# Editing a nanobody against SdhE

The nanobody in this run covered a patch of helices and loops on SdhE, an FAD assembly factor from Sterolibacterium. On this surface, acidic side chains lie among leucines and glutamines.

Target sequence: MNMNPPVLSPGRLRWHSRRALLELDLVLERFWQRQEQDGKPLDDEQAQILGELLQLEDHDLWDMLCGRQAVADPRWQALVATLAKV

Starting nanobody: QVQLVESGGGLVQAGDSLRLACAASGITDSINIMGWFRQAPGKEREYIARIYKYGNLTYYADSVKGRYTISRDNAKNTAYLQMNSLKPEDTANYYCAAKDAPYARSPYDDYDYWGQGTQVTVSS

Co-folded model of the target and the binder:
Amino acid sequence: MNMNPPVLSPGRLRWHSRRALLELDLVLERFWQRQEQDGKPLDDEQAQILGELLQLEDHDLWDMLCGRQAVADPRWQALVATLAKV
Amino acid sequence: QVQLVESGGGLVQAGDSLRLACAASGITDSINIMGWFRQAPGKEREYIARIYKYGNLTYYADSVKGRYTISRDNAKNTAYLQMNSLKPEDTANYYCAAKDAPYARSPYDDYDYWGQGTQVTVSS
Repeated sequence: MNMNPPVLSPGRLRWHSRRALLELDLVLERFWQRQEQDGKPLDDEQAQILGELLQLEDHDLWDMLCGRQAVADPRWQALVATLAKV
Repeated sequence: QVQLVESGGGLVQAGDSLRLACAASGITDSINIMGWFRQAPGKEREYIARIYKYGNLTYYADSVKGRYTISRDNAKNTAYLQMNSLKPEDTANYYCAAKDAPYARSPYDDYDYWGQGTQVTVSS
């Protein structure tokens, strides 16, 4: 059985990017605005990783973006660094 | 549609270790977070640890940090809580809980599925 879900579409990823924690919601919105401006779609690996990050609770994700929480999974490091700079 | 069964509780002495297990069954594909809570008699339930399906990301309450380790076997849909250096104040009923993906939800301690608990008693 495939235990991992399929890679989510960009629209579903953006929908799940809306957050109750305001600072996080704004960071994710700025990320999507940059994605639209750059015109380069996420590849499958980036989309999978974003989907994994979006399953985190707001304060856990925010703590990684702020640097209070280490990024334990090396696969996450590049995207977390990107989100931290938006 | 998800059932959680805890095991591994018991009576131990201060300084001992115990390993709790929480087996999830049913429609488990959507479970994102597995966590442990505990409740001592006359006290509020305490959220003590959680582990995500992806990323090796964990959380521990300050009361257990450094002594407890949560882990997860995704193939078996089972979470484990290794409890070391147990103290009498760790005496409680320990509950496993599981949560589907929390995308739009903000409450961090609002879990969807709960086990019935396993008692841990630590004597001095």

All structures and binding outcomes here were computed, and none was measured. Each mutant was built on the best design so far and compared with it, and its edits were kept only where stated. Edited residues always belong to the nanobody, and numbering is sequential along each chain, with no antibody scheme.

## Y54Q

Y54, in CDR2, rested against target P5 and E52. Glutamine here was predicted to impair binding. The mutant could not be placed reliably, perhaps because a flexible amide replaces the ring's broad face poorly.

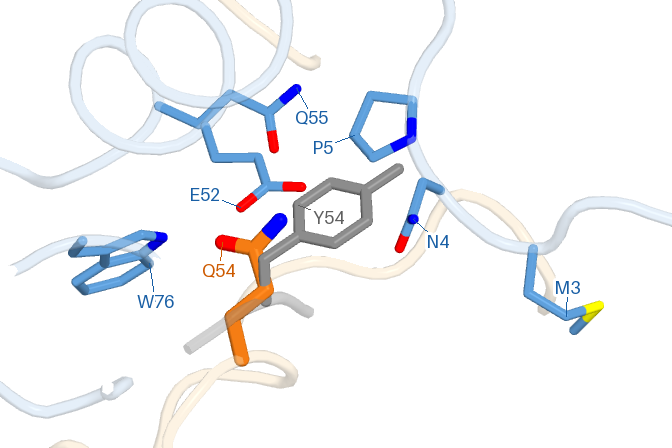
Y54Q near target P5 and E52, with the old side chain gray, the new one orange and target residues blue. Only one of the repeated predictions is pictured each time, with dashes for its possible hydrogen bonds; the text counts only contacts that most of the models share.

## R50Y

R50, also in CDR2, formed a salt bridge with target D60. The tyrosine mutant was expected to be a weaker binder. Its position on the target was uncertain, but losing the positive partner for D60 was a likely cause.

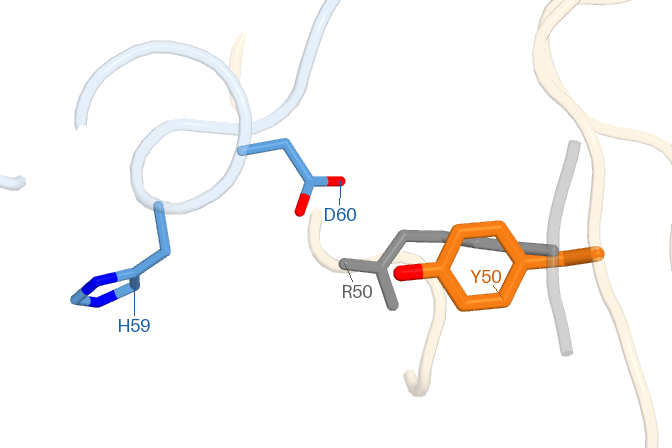
R50Y beside target H59 and D60.

## R50Y + Y54R

This pair replaced both the arginine bridging to target D60 and the ring lying on target P5 and E52. Binding was predicted to be severely impaired, with no dependable model of the complex. The drop exceeded that for R50Y alone, suggesting that arginine at 54 added a cost even beside an acidic residue.

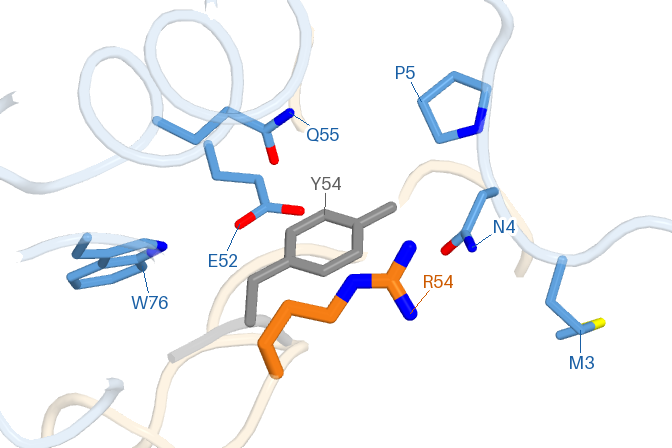
Y54R overlaid on the earlier pose, near target P5 and E52.

## N32S + Y54E + P107Y

N32 in CDR1 hydrogen-bonded to the backbone of target Q55, Y54 lay on target P5 and E52, and P107 in CDR3 grazed target E57. Together the edits were predicted to impair binding, and no clear pose emerged. Glutamate might have repelled target E52, but the three effects could not be separated.

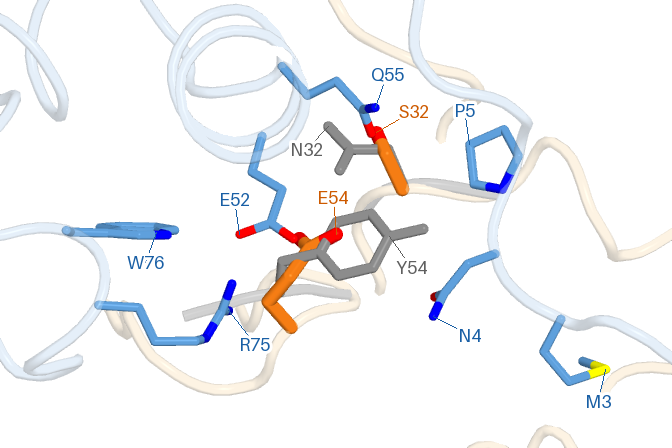
Y54E and N32S overlaid on the earlier pose, near target E52 and Q55.

## Y54S

Serine kept a hydroxyl but dropped the ring that touched target P5 and E52. A weaker binder was expected. The placement was unreliable, and serine was probably too short to cover the same surface.

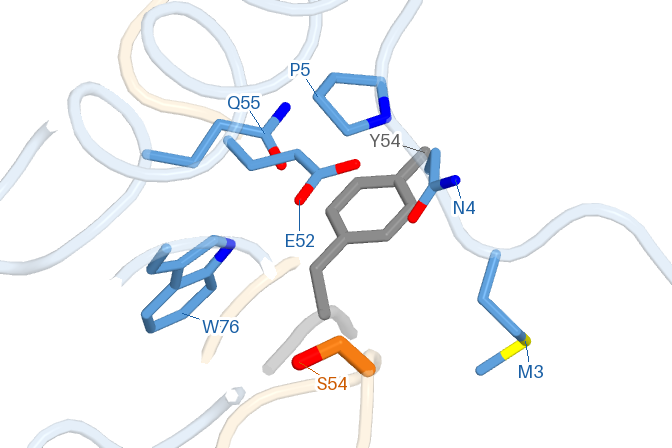
Y54S near target P5, E52 and Q55.

## A104G

A104, in CDR3, had no consistent contact with the target. Removing its methyl group was predicted to improve binding, and the mutant became the best design so far. G104 only brushed target R18 and R19, which explained little. Glycine's backbone freedom may have helped the loop settle.

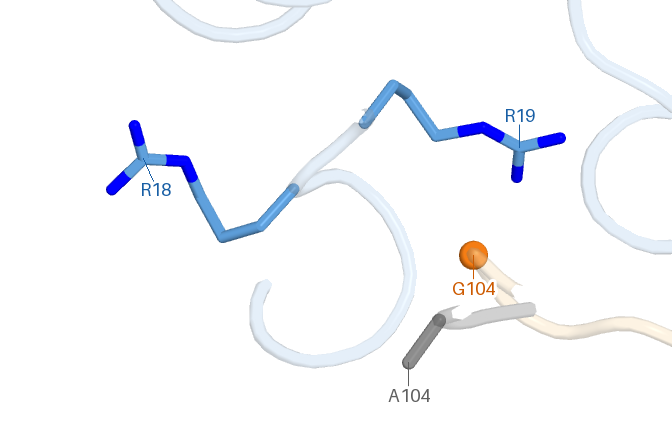
A104G near target R18 and R19.

## Y52E + Y54F

Y52 in CDR2 lay against target L56 and D60, hydrogen-bonding to D60 and the backbone of target E57. Y54 still touched target P5 and E52, and now also hydrogen-bonded to the backbone of target M3.

The double mutant was expected to be a much weaker binder and had no trustworthy pose. A negative charge beside target D60 was a plausible cause, though the lost hydroxyl at 54 may also have mattered.

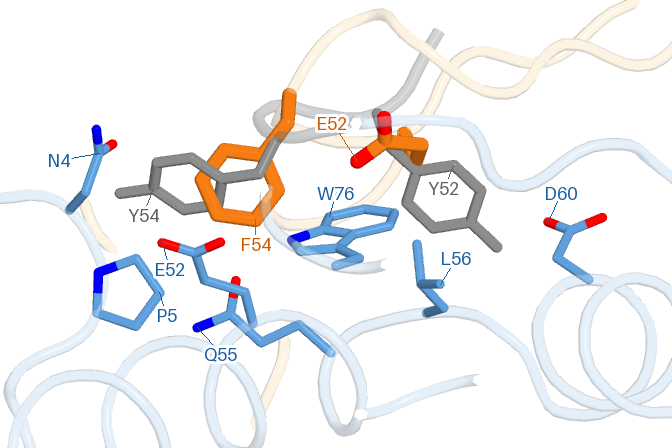
Y52E and Y54F near target P5, E52, L56 and D60.

## L57D

L57 in CDR2 nestled against target L56, D60 and Q69. Aspartate was predicted to impair binding greatly, and the complex could not be modelled with confidence. The edit probably removed hydrophobic contact while bringing a like charge toward target D60.

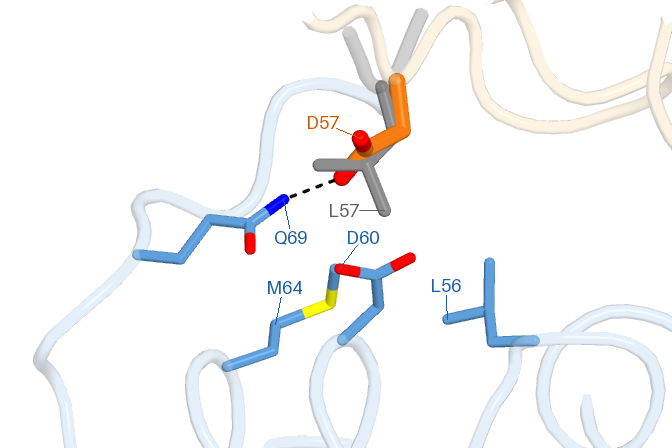
L57D among target L56, D60, M64 and Q69.

## R50E

This edit reversed the charge of the residue paired with target D60. A much weaker binder was expected, with no settled pose. Tyrosine had only removed the attraction, whereas glutamate likely added repulsion, which would fit the larger loss.

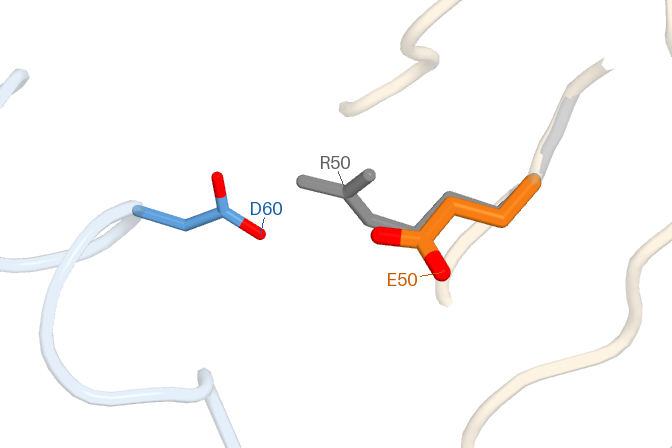
R50E overlaid on the earlier pose, beside target D60.

## Y54H

Histidine put a smaller ring in place of the tyrosine that touched target P5 and E52 and bonded to the target's M3 backbone. It was predicted to impair binding. H54 still lay against target E52 but lost the other two contacts, suggesting that tyrosine's reach mattered.

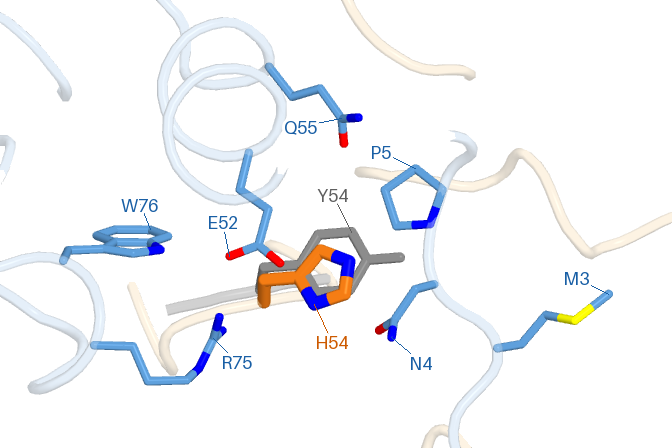
Y54H near target M3, P5 and E52.

## T58A + Y108A

T58 in CDR2 made no lasting target contact, and Y108 in CDR3 only skimmed target E57. The pair was predicted to improve binding greatly and became the best design so far.

Neither alanine gained a contact. Instead, the binder's Y59 came to rest on target D60, while the binder's L57 lost touch with it. The benefit may have come indirectly from loop adjustments, and neither edit could be credited alone.

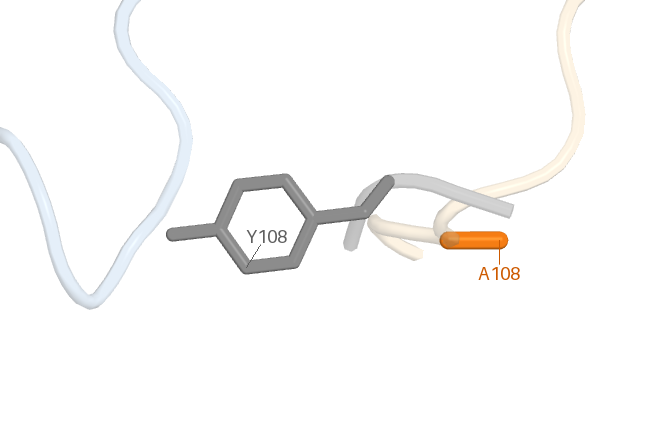
Y108A, with the old binder overlaid on the new pose and no target residue close enough to draw.

## G55K

G55 in CDR2 sat at the fringe of target A72, D73 and W76. With lysine there, the nanobody was expected to be a weaker binder.

K55 formed salt bridges with target E52 and D73 and a hydrogen bond to target N4, but also approached the positive target R75. The pose shifted. Despite some new contacts elsewhere, the binder's Y54 left target E52, and its L57 left target L56 and M64. Repulsion and disturbed packing apparently outweighed the gains.

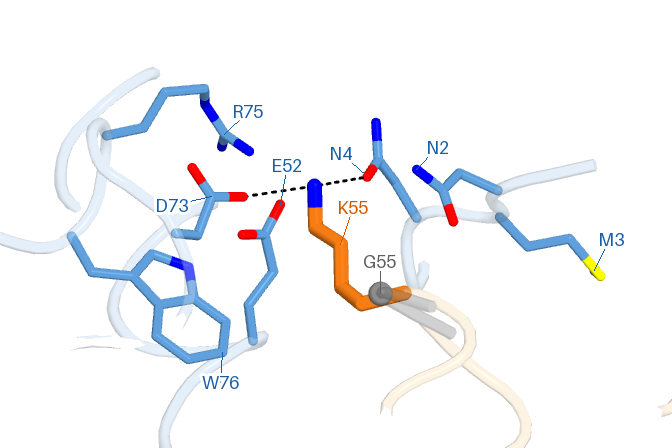
G55K near target E52, D73 and R75, with the old binder overlaid on the new pose.

## Y52W

Tryptophan enlarged the ring that sat on target L56 and D60 and hydrogen-bonded to D60 and the target's E57 backbone. The prediction was severely impaired binding, without a reliable pose. The bulkier indole probably could not reproduce tyrosine's fit or hydrogen bonds.

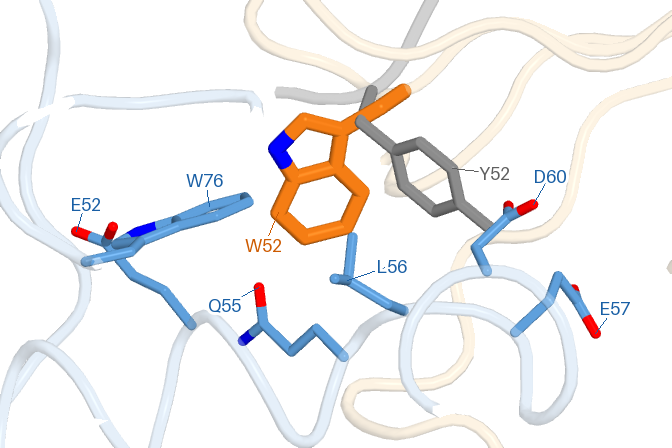
Y52W near target L56, E57 and D60.

## P107S

By this point, P107 leaned on target E57. Serine was predicted to leave binding about the same and was not kept. S107 had no consistent target contact, so the proline's contact seemed to contribute little.

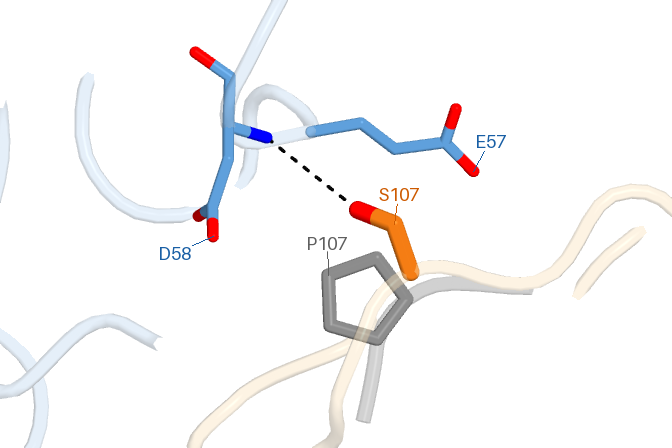
P107S near target E57 and D58.

## D100L + A101S + D109S

Of these CDR3 residues, only A101 consistently touched the target, at Q55. The triple mutant was expected to be a stronger binder and became the best design so far.

S101 hydrogen-bonded to target Q55, while L100 and S109 made no steady contact. The new bond may have helped, as may removing two negative charges opposite an acidic surface, but no mutant separated these effects.

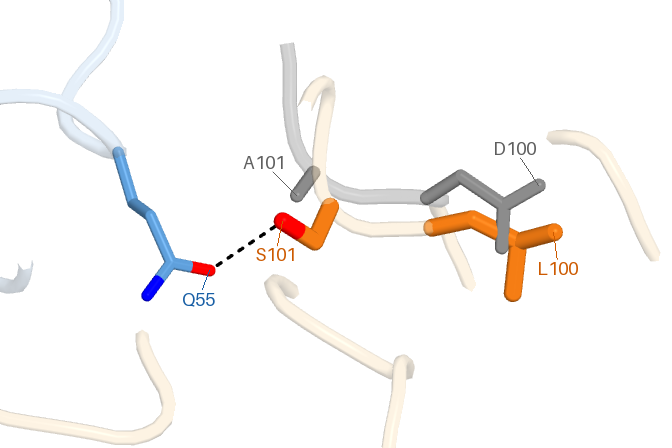
A101S and D100L, with target Q55.

## Y52N + G104D

Y52 held its contacts with target L56, E57 and D60, while G104 lightly touched target R12 and H16. Changing both was predicted to impair binding greatly, and the placement became uncertain. Asparagine was probably too short to stand in for tyrosine, although losing the glycine could also have contributed.

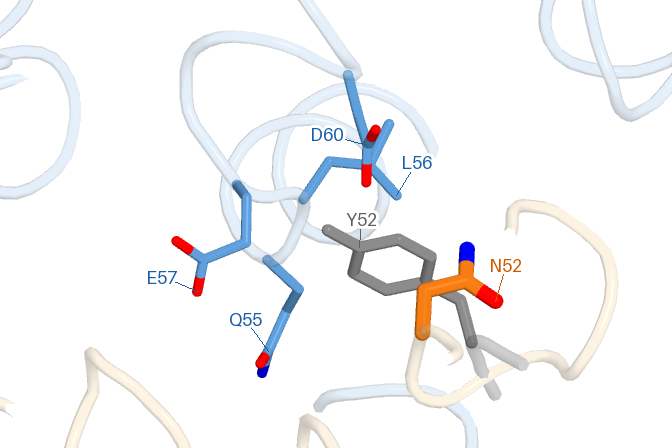
Y52N near target L56, E57 and D60.

## G55K + Y59W

G55 bordered target A72, D73 and W76, and Y59 rested on target D60. This mutant was expected to be a much weaker binder.

K55 paired with target D73 but again came close to target R75, and W59 only grazed target D60. The pose moved, adding contacts with target Q55 and E57 but pulling the binder's Y54 off target E52 and its L57 off target Q69. Tryptophan may have deepened the loss, though G55K alone had been tried on an earlier design.

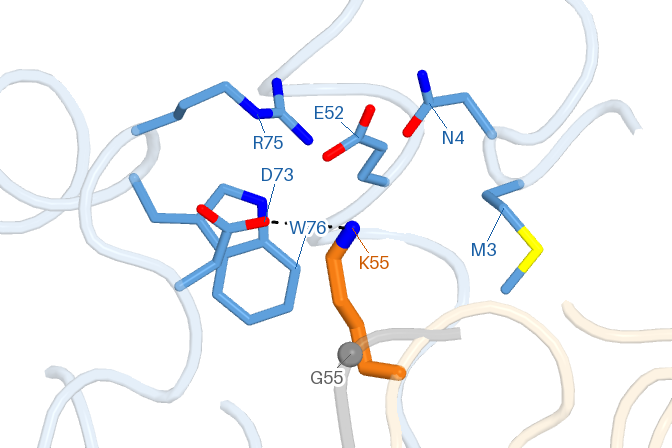
G55K near target D73 and R75, with the old binder overlaid on the new pose.

## Y52F

Phenylalanine removed only the hydroxyl from Y52, which lay on target L56 and hydrogen-bonded to target D60 and the E57 backbone. Binding was predicted to be severely impaired, with no dependable pose. Since the ring remained, the hydroxyl's hydrogen bonding was the likely missing piece.

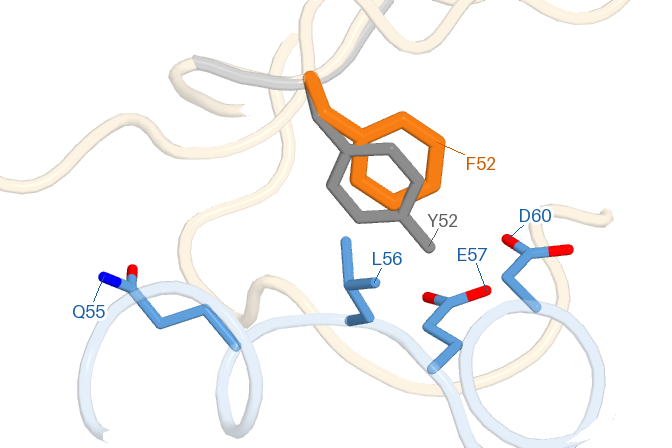
Y52F overlaid on the earlier pose, near target L56, E57 and D60.

## The final design

The best design overall carried T58A + D100L + A101S + A104G + Y108A + D109S. It was expected to be a much stronger binder than the start, and its interface was modelled with confidence.

Final nanobody: QVQLVESGGGLVQAGDSLRLACAASGITDSINIMGWFRQAPGKEREYIARIYKYGNLAYYADSVKGRYTISRDNAKNTAYLQMNSLKPEDTANYYCAAKLSPYGRSPASDYDYWGQGTQVTVSS

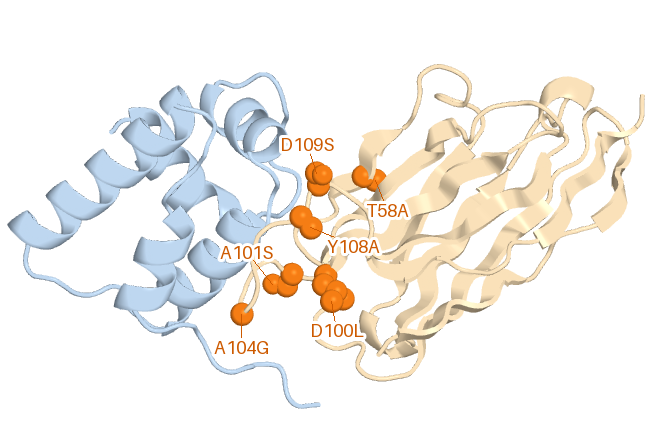
The final complex, with the target pale blue, the binder pale orange and side chains that differ from the start as orange spheres.

## What this target wants from a binder

The predictions favored a CDR2 built around target D60: arginine at 50 for the salt bridge, tyrosine at 52 for both ring and hydroxyl, and Y59 alongside. They also favored tyrosine at 54 against target E52, and hydrophobic leucine at 57 against target L56, M64 and Q69.

The other loops completed the modelled interface, though these contacts were not tested singly. The binder's I33 and positively charged K99 met target E57, and its polar N32 and S101 hydrogen-bonded to target Q55. Its aromatic Y103 spread across target L8, H16, G51, L54 and Q55.

The predictions argued against acidic side chains near target D60, any tested replacement for the binder's Y52 or Y54, and lysine at 55 beside target R75. They favored keeping that core and editing around it, mostly with smaller or uncharged residues at positions that had little direct contact.